Side-chain replacements in a minibinder against phosphoglycerate mutase

The target is phosphoglycerate mutase from Burkholderiales: MSETNWLSEPSTASKRIIFARHGEYPCNVRGVCNSNPRTGFYLTEKGETQAKALGERLKDEKIELIVTSEFLRARQTAWLANKILNVPQVVNRLANENRVGAEFEGRSGEDFQRFIAHAPATTAAPDGEPFTGMLARVQSLIADLKLSSPQTVLVVTHGWTLQAVRVILNEISPDDAARCVDMPSNCEIVEGRF

The starting design is a helical minibinder of 94 residues: GETVEEVFEELHGYMLEQLDEPQGNYTKEDAVEYLSDALSEILEENKDELTDKQIKVIKESLDELGAIQKGDATEDDVYDFMLELHSDVRKADR

Structure prediction before any mutation:
Amino acid sequence: MSETNWLSEPSTASKRIIFARHGEYPCNVRGVCNSNPRTGFYLTEKGETQAKALGERLKDEKIELIVTSEFLRARQTAWLANKILNVPQVVNRLANENRVGAEFEGRSGEDFQRFIAHAPATTAAPDGEPFTGMLARVQSLIADLKLSSPQTVLVVTHGWTLQAVRVILNEISPDDAARCVDMPSNCEIVEGRF
Amino acid sequence: GETVEEVFEELHGYMLEQLDEPQGNYTKEDAVEYLSDALSEILEENKDELTDKQIKVIKESLDELGAIQKGDATEDDVYDFMLELHSDVRKADR
Repeated sequence: MSETNWLSEPSTASKRIIFARHGEYPCNVRGVCNSNPRTGFYLTEKGETQAKALGERLKDEKIELIVTSEFLRARQTAWLANKILNVPQVVNRLANENRVGAEFEGRSGEDFQRFIAHAPATTAAPDGEPFTGMLARVQSLIADLKLSSPQTVLVVTHGWTLQAVRVILNEISPDDAARCVDMPSNCEIVEGRF
Repeated sequence: GETVEEVFEELHGYMLEQLDEPQGNYTKEDAVEYLSDALSEILEENKDELTDKQIKVIKESLDELGAIQKGDATEDDVYDFMLELHSDVRKADR
């Protein structure tokens, strides 16, 4: 009897999506948590340099659309890169950073890391978001982009969001991603075809 | 001492909170008025800490706010205005 039960591969007519972490901003320097999209923290001068370099790096990639989270740091990173890329730019809250929870806002990243260090990806502080919830909304963002007309999209987003993309690409486990294993650097990218 | 950078961070954050209020009690026009007052106050209280180029940028931005208030600008236009102003003030530190 012939074995023919392998899974079909997805369509090769796939959307190219480049996800980038925002440039350096003050909370990165101070080592404190911020997951409030209404804060007015501009990029540092180093963050501005990183954002411009991102635009230069991607200038020949035929990007047709930039999507950002609601956060100033992501929107400013995209705005600076877009001085080179010169394409439409839109906000989509599905690209937002992971919510750490009210008790962790403004507290040290070390405090939050101790909280999640040995927890499963389903864990969240009160008013926070479990990594699995963020993973689901990143999957929704990708699904929406697959239905849209742009063929190459830049998503300017956050470190946890890039971890979610790496999980979707089978590059890291959900638990390791949630625990900040190999967290991407500012303006580092993760690219996929979806 | 608050730095000029810290003042812009507070202004931007405050405006985002007010423009996003579900009740809609704080309008774009209220945000523009607040910005105009805050920038005028910076010029009055901080001019000795500002370069001539920074003063020029802030004065030009006050004129632009008047146009934004009169026009059909969106919340995204106000957001981009703050990004441009911050960028120009930072560059004009020389």

The site on the target combines a loop running from P37 to T44 with a neighboring, largely helical surface. Target residues Y42, L72 and W79 offer nonpolar packing, while R38, E48, R75 and K83 offer charged partners. The binder's first helix lies mainly along the loop, and its fourth helix reaches across target Y42, R75 and W79.

All structures and binding effects described here come from computer modelling, not from measurement. Each round makes one or more replacements in the template, meaning the best design so far.

Round 1 makes the replacement Y79->F in the binder's fourth helix, and predicted affinity is higher. Phenylalanine rests against target L72 and R75 just as tyrosine does, so the ring appears sufficient for this packing without its hydroxyl. Elsewhere, binder D20 comes near the similarly charged target E70, which does not explain a gain. The variant becomes the template.

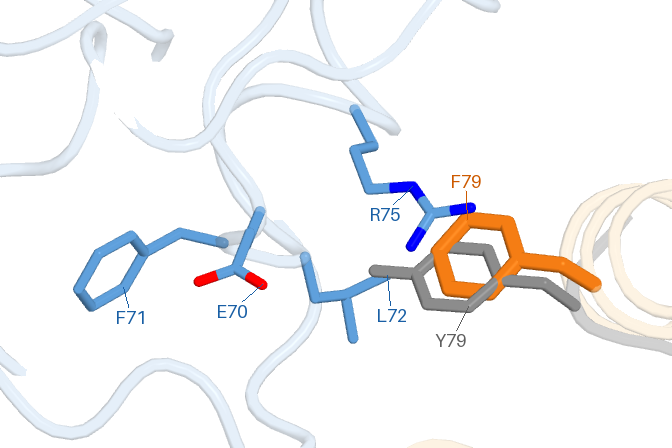
Y79->F beside target E70, F71, L72 and R75, with the old side chain in gray, the new one in orange and target residues in blue. Each close-up shows one of several predicted models, with close polar atoms joined by dashes; the description keeps to bonds found in a majority of the models.

Round 2 combines E5->K and E9->D in the first helix, L83->F in the fourth and R94->Q at the chain's end. Predicted affinity is far lower. The shorter D9 only grazes the target loop, whereas E9 lies against its G40 and F41, and binder positions 5 and 94 lose their faint contacts. Binder F83 keeps leucine's target partners, Y42, Q76 and W79, but also extends to L72 and R75. Meanwhile binder F79 leaves target L72, and binder L16 and E17 leave target R38. The larger ring may displace its neighbors, though no single replacement can be blamed.

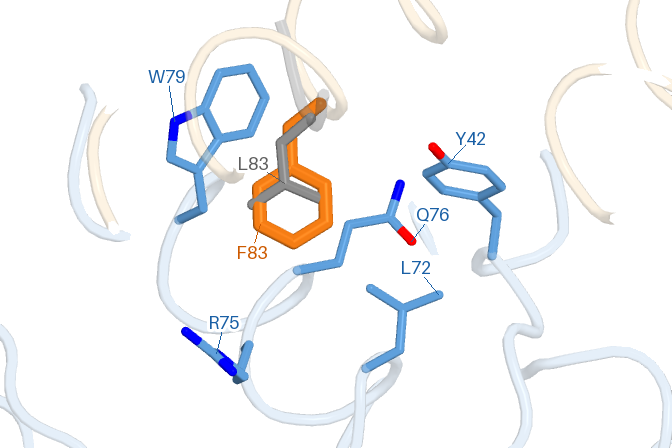
L83->F among target Y42, L72, R75, Q76 and W79.

Round 3 introduces E41->L in the second helix with F79->Y, D80->N and E84->Q in the fourth, giving higher predicted affinity. Binder N80 settles against target W79, which the aspartate only brushes. Binder Q84 stays on that ring and exchanges a salt bridge with target K83 for a hydrogen bond. The restored Y79 touches target R75 but not L72, and binder L41 has no lasting contact with the target.

The first helix adjusts too. Binder F8 gains a backbone hydrogen bond with target Y42, while binder H12 leaves Y42 to bond with the backbone of target P37 and lie against R38. A better fit along the loop or the removal of negative charge could account for the gain, but this round cannot separate the replacements. All four are carried into the new template.

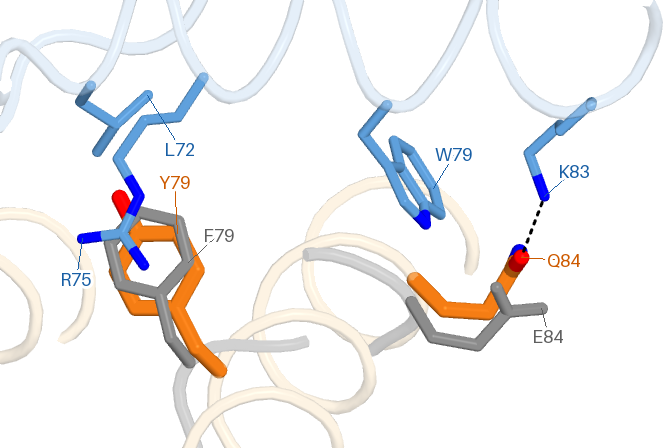
E84->Q and F79->Y with target L72, R75, W79 and K83.

In round 4, D93->L near the end of the fourth helix makes predicted affinity far lower. Binder D93 has no stable contact with the target, yet the variant cannot be placed reliably on the site. The contacts offer no explanation, although a nonpolar side chain may be poorly suited to this end of the helix. The template is unchanged.

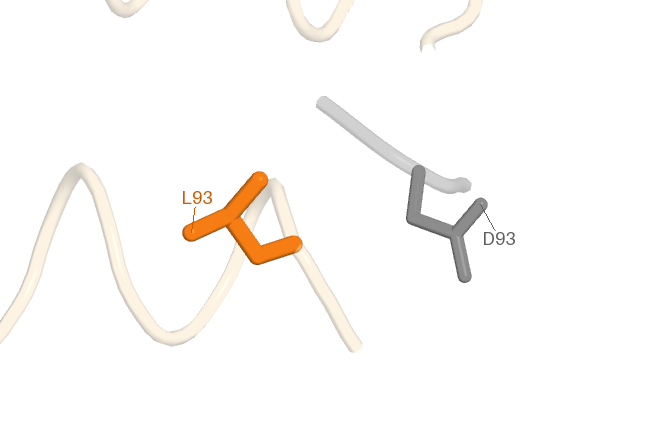
D93->L laid onto the earlier design's pose, with no target residue near enough to draw.

Round 5 tests Q54->E in the third helix, and predicted affinity comes out lower. Neither side chain engages the target. Binder K91 moves away from target K52, but separating like charges should help if anything, so the contacts leave this result unexplained. The template keeps Q54.

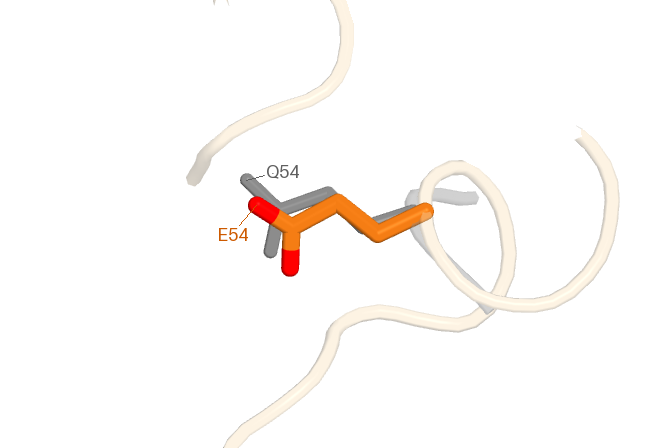
Q54->E, with no target residue within drawing range.

Round 6 joins Q18->F and L19->F in the first helix to N80->Y and Q84->E in the fourth. The result is lower predicted affinity. Neither phenylalanine finds a steady partner on the target. Binder Y80 remains against target W79, and E84 recovers the salt bridge with target K83. The fourth helix gains some packing elsewhere, but binder F8 and H12 lose their hydrogen bonds to target Y42 and P37. One reading is that the added packing fails to repay a poorer fit at the loop. The variant is set aside.

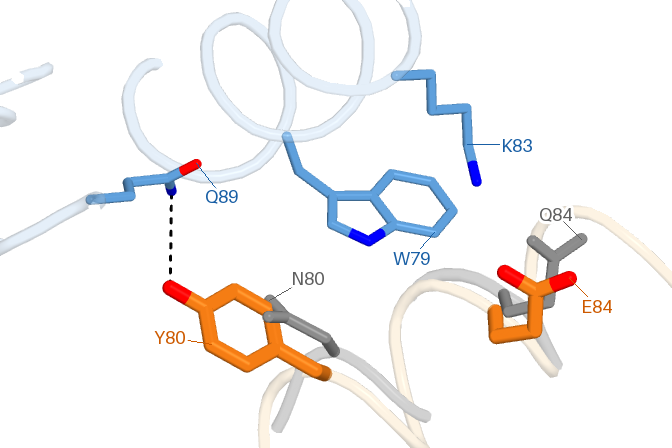
Q84->E and N80->Y near target W79, K83 and Q89.

Round 7 makes D30->E in the second helix, and predicted affinity is far lower. Position 30 holds no steady target contact in either form, yet the interface rearranges. Binder F8 loses its hold on target Y42, and binder H12 returns from target P37 to Y42. The extra methylene group presumably acts indirectly, perhaps through the arrangement of the helices. The template retains D30.

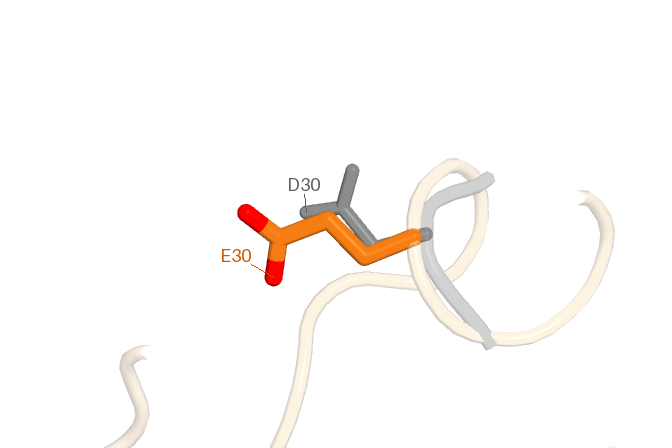
D30->E with the old binder laid onto the new pose and no target residue close enough to show.

Round 8 brings together L16->K, Y79->L, L83->Y and R94->V, for a much lower predicted affinity. No dependable complex emerges, so only the template's contacts can guide interpretation. There, binder L16 lies against target P37, R38 and E70, where a lysine would bring positive charge close to the arginine. The other replacements remove the ring resting on target R75, enlarge the side chain between target Y42 and W79, and eliminate the salt bridge from binder R94 to target E45. Any of these could contribute, and none is kept.

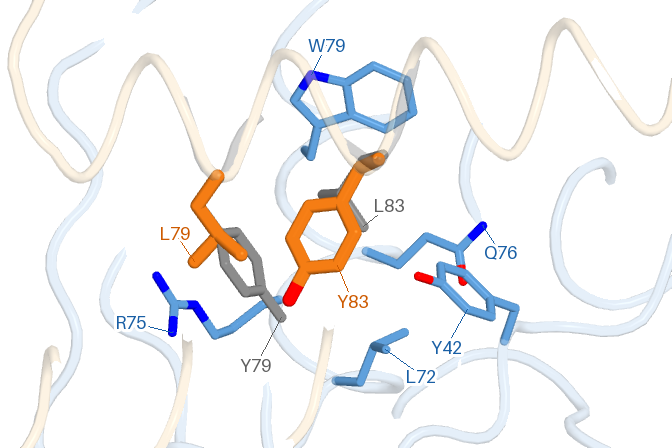
L83->Y and Y79->L laid onto the earlier design's pose, with target Y42, L72, R75, Q76 and W79.

Round 9 tries N80->D alone, and predicted affinity is about the same. Both side chains lie against target W79, and their similar shape seems to matter more than their difference in charge. This suggests that D80->N is not the main source of the gain in round 3. The template stays as it is, with N80.

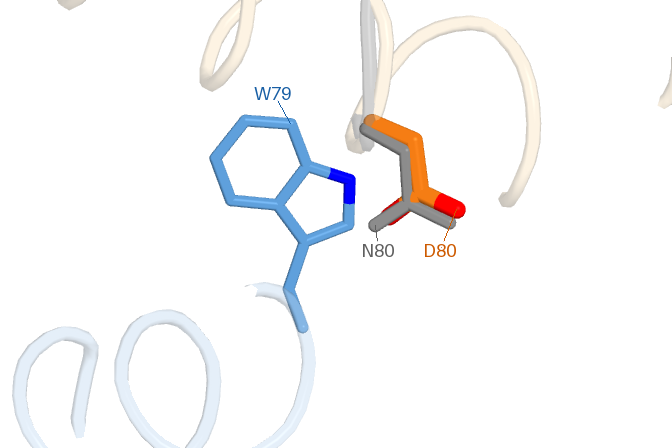
N80->D next to target W79.

With G13->I in the first helix, round 10 yields far lower predicted affinity. Glycine scarcely reaches target R38, whereas isoleucine presses against R38 and T39. However, binder H12 loses its contacts with target P37 and R38, binder L16 leaves P37, and both L16 and D20 pick up target R75. The branched side chain probably wedges the helix out of its position along the loop, so new contact at one residue comes at its neighbors' expense. Glycine remains in the template.

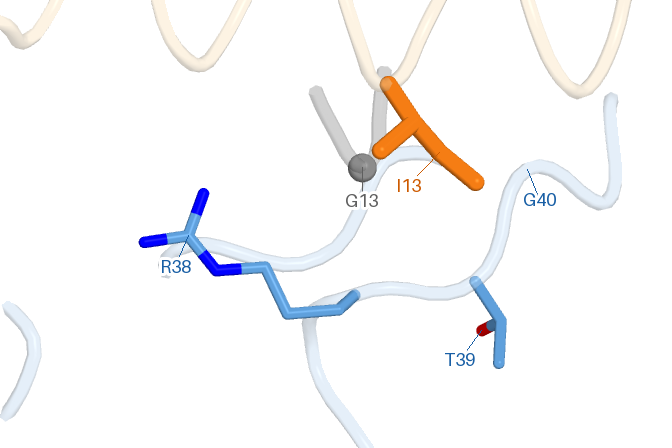
G13->I beside target R38, T39 and G40.

Round 11 combines E5->D, L16->R, E17->Q and N80->D. Predicted affinity is far lower, and the model finds no convincing placement for the binder. In the template, E5 only skims target Y42, and N80->D is tolerated alone, which directs suspicion toward positions 16 and 17. Both touch target R38, so adding a positive charge and removing a negative one could repel it. The replacements are discarded.

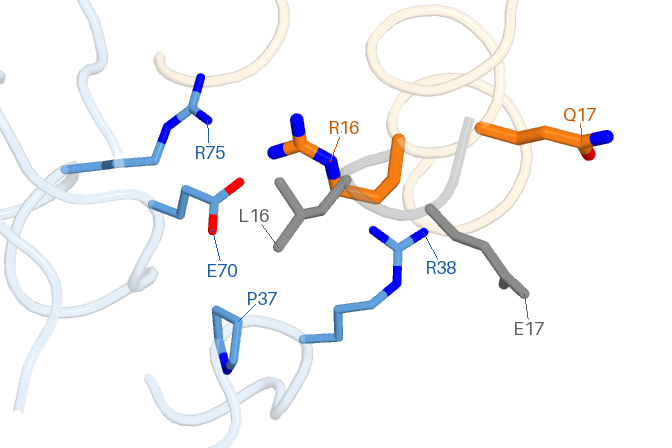
L16->R and E17->Q with target P37, R38, E70 and R75.

Round 12 makes N80->I, which leaves predicted affinity far lower. Asparagine rests on target W79, but the isoleucine variant has no reliable bound arrangement to inspect. A nonpolar group might seem a natural partner for tryptophan. Since aspartate is tolerated here, a plausible inference is that isoleucine's branching near the backbone, or its lack of polarity, suits the position poorly. The template keeps N80.

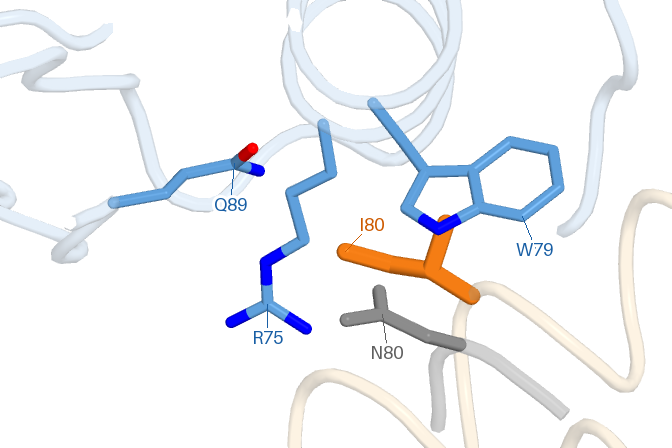
N80->I near target R75, W79 and Q89.

In round 13, the replacements are L16->E, E17->D, N80->D and D93->L, and predicted affinity is much lower. The binder's position on the target becomes uncertain. Glutamate at 16 would put a negative charge near target E70, and aspartate at 17 would have less reach toward target R38. Yet D93->L causes a large drop by itself, so this rejected variant says little about either position.

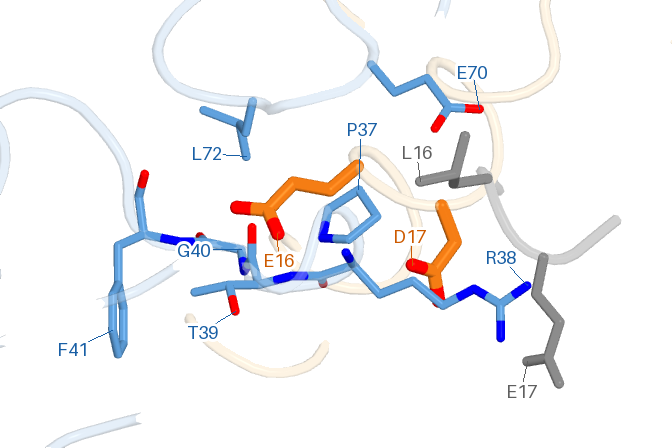
L16->E and E17->D laid onto the earlier design's pose, with target P37 through F41, E70 and L72.

Round 14 applies F8->A, E17->W, L83->Y and R90->E. Predicted affinity falls far below the template's, with no trustworthy model of the complex. Alanine removes the ring that meets target Y42, while positions 17 and 83 both gain bulk at the interface. Binder R90 normally donates a hydrogen bond to the backbone of target L43 and pairs with target E48. Glutamate can do neither and would be expected to repel E48. The individual costs are unresolved, and the template stands.

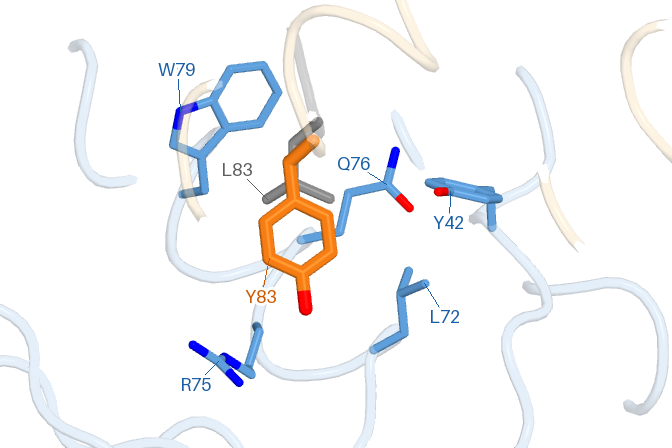
L83->Y laid onto the earlier design's pose, among target Y42, L72, R75, Q76 and W79.

Round 15 isolates L83->Y, and predicted affinity is far lower. Leucine sits against target Y42, Q76 and W79, while tyrosine keeps only W79 of these and turns toward L72 and R75. Binder F8 also loses target Y42, and binder H12 switches from target P37 to Y42. Together with the phenylalanine variant of round 2, this suggests that an aromatic ring is too bulky for leucine's place. The same replacement may contribute to the drops in rounds 8 and 14, and it is not adopted.

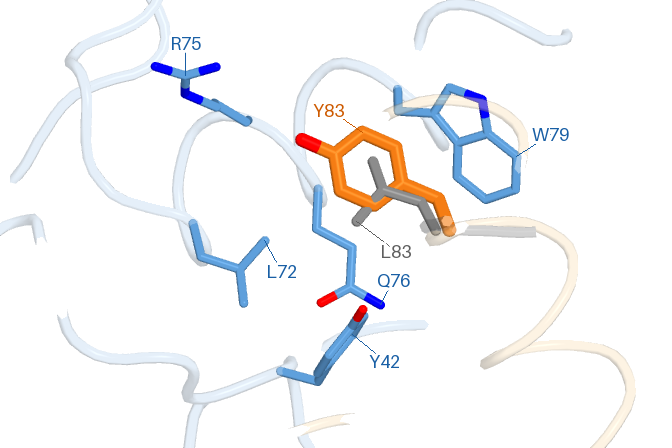
L83->Y with target Y42, L72, R75, Q76 and W79.

The best design overall is the template from round 3: GETVEEVFEELHGYMLEQLDEPQGNYTKEDAVEYLSDALSLILEENKDELTDKQIKVIKESLDELGAIQKGDATEDDVYNFMLQLHSDVRKADR

It differs from the start by E41->L, D80->N and E84->Q. Its predicted affinity is far higher than the starting design's, and its interface is modelled with confidence.

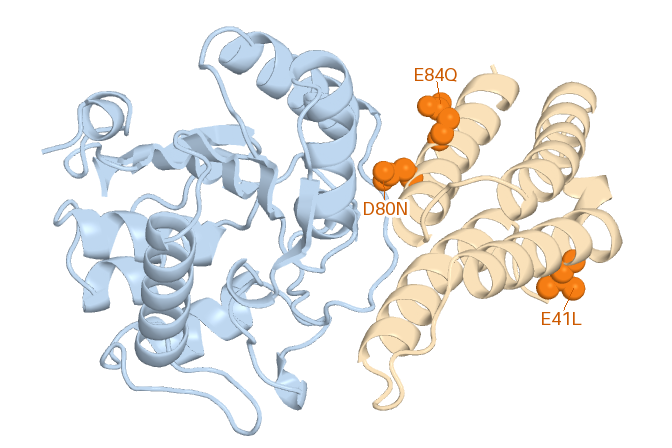
The whole final complex, with the target in pale blue, the binder in pale orange and side chains that differ from the start as orange spheres.

For this target, the predictions favor a first helix that fits closely along the loop. Binder F8 supplies a ring against target Y42, E9 lies on target G40 and F41, H12 bonds to the backbone of target P37, and G13 leaves room. Nonpolar L16 and acidic E17 and D20 gather around target R38, although the evidence for keeping L16 and E17 comes from combined replacements and D20 is never varied.

On the fourth helix, the predictions favor leucine at 83 between target Y42 and W79, tyrosine or phenylalanine at 79 against target R75, and a small polar residue at 80. The best design also places Q84 against target W79 and K83, and pairs binder D76, R90 and the terminal R94 with target R75, E48 and E45, respectively. The predictions argue against bulk at binder position 13, an aromatic ring at 83, isoleucine at 80 and, less certainly, a charge at 16. They also favor keeping binder D30, Q54 and D93, where single replacements lower predicted affinity even without steady contact with the target.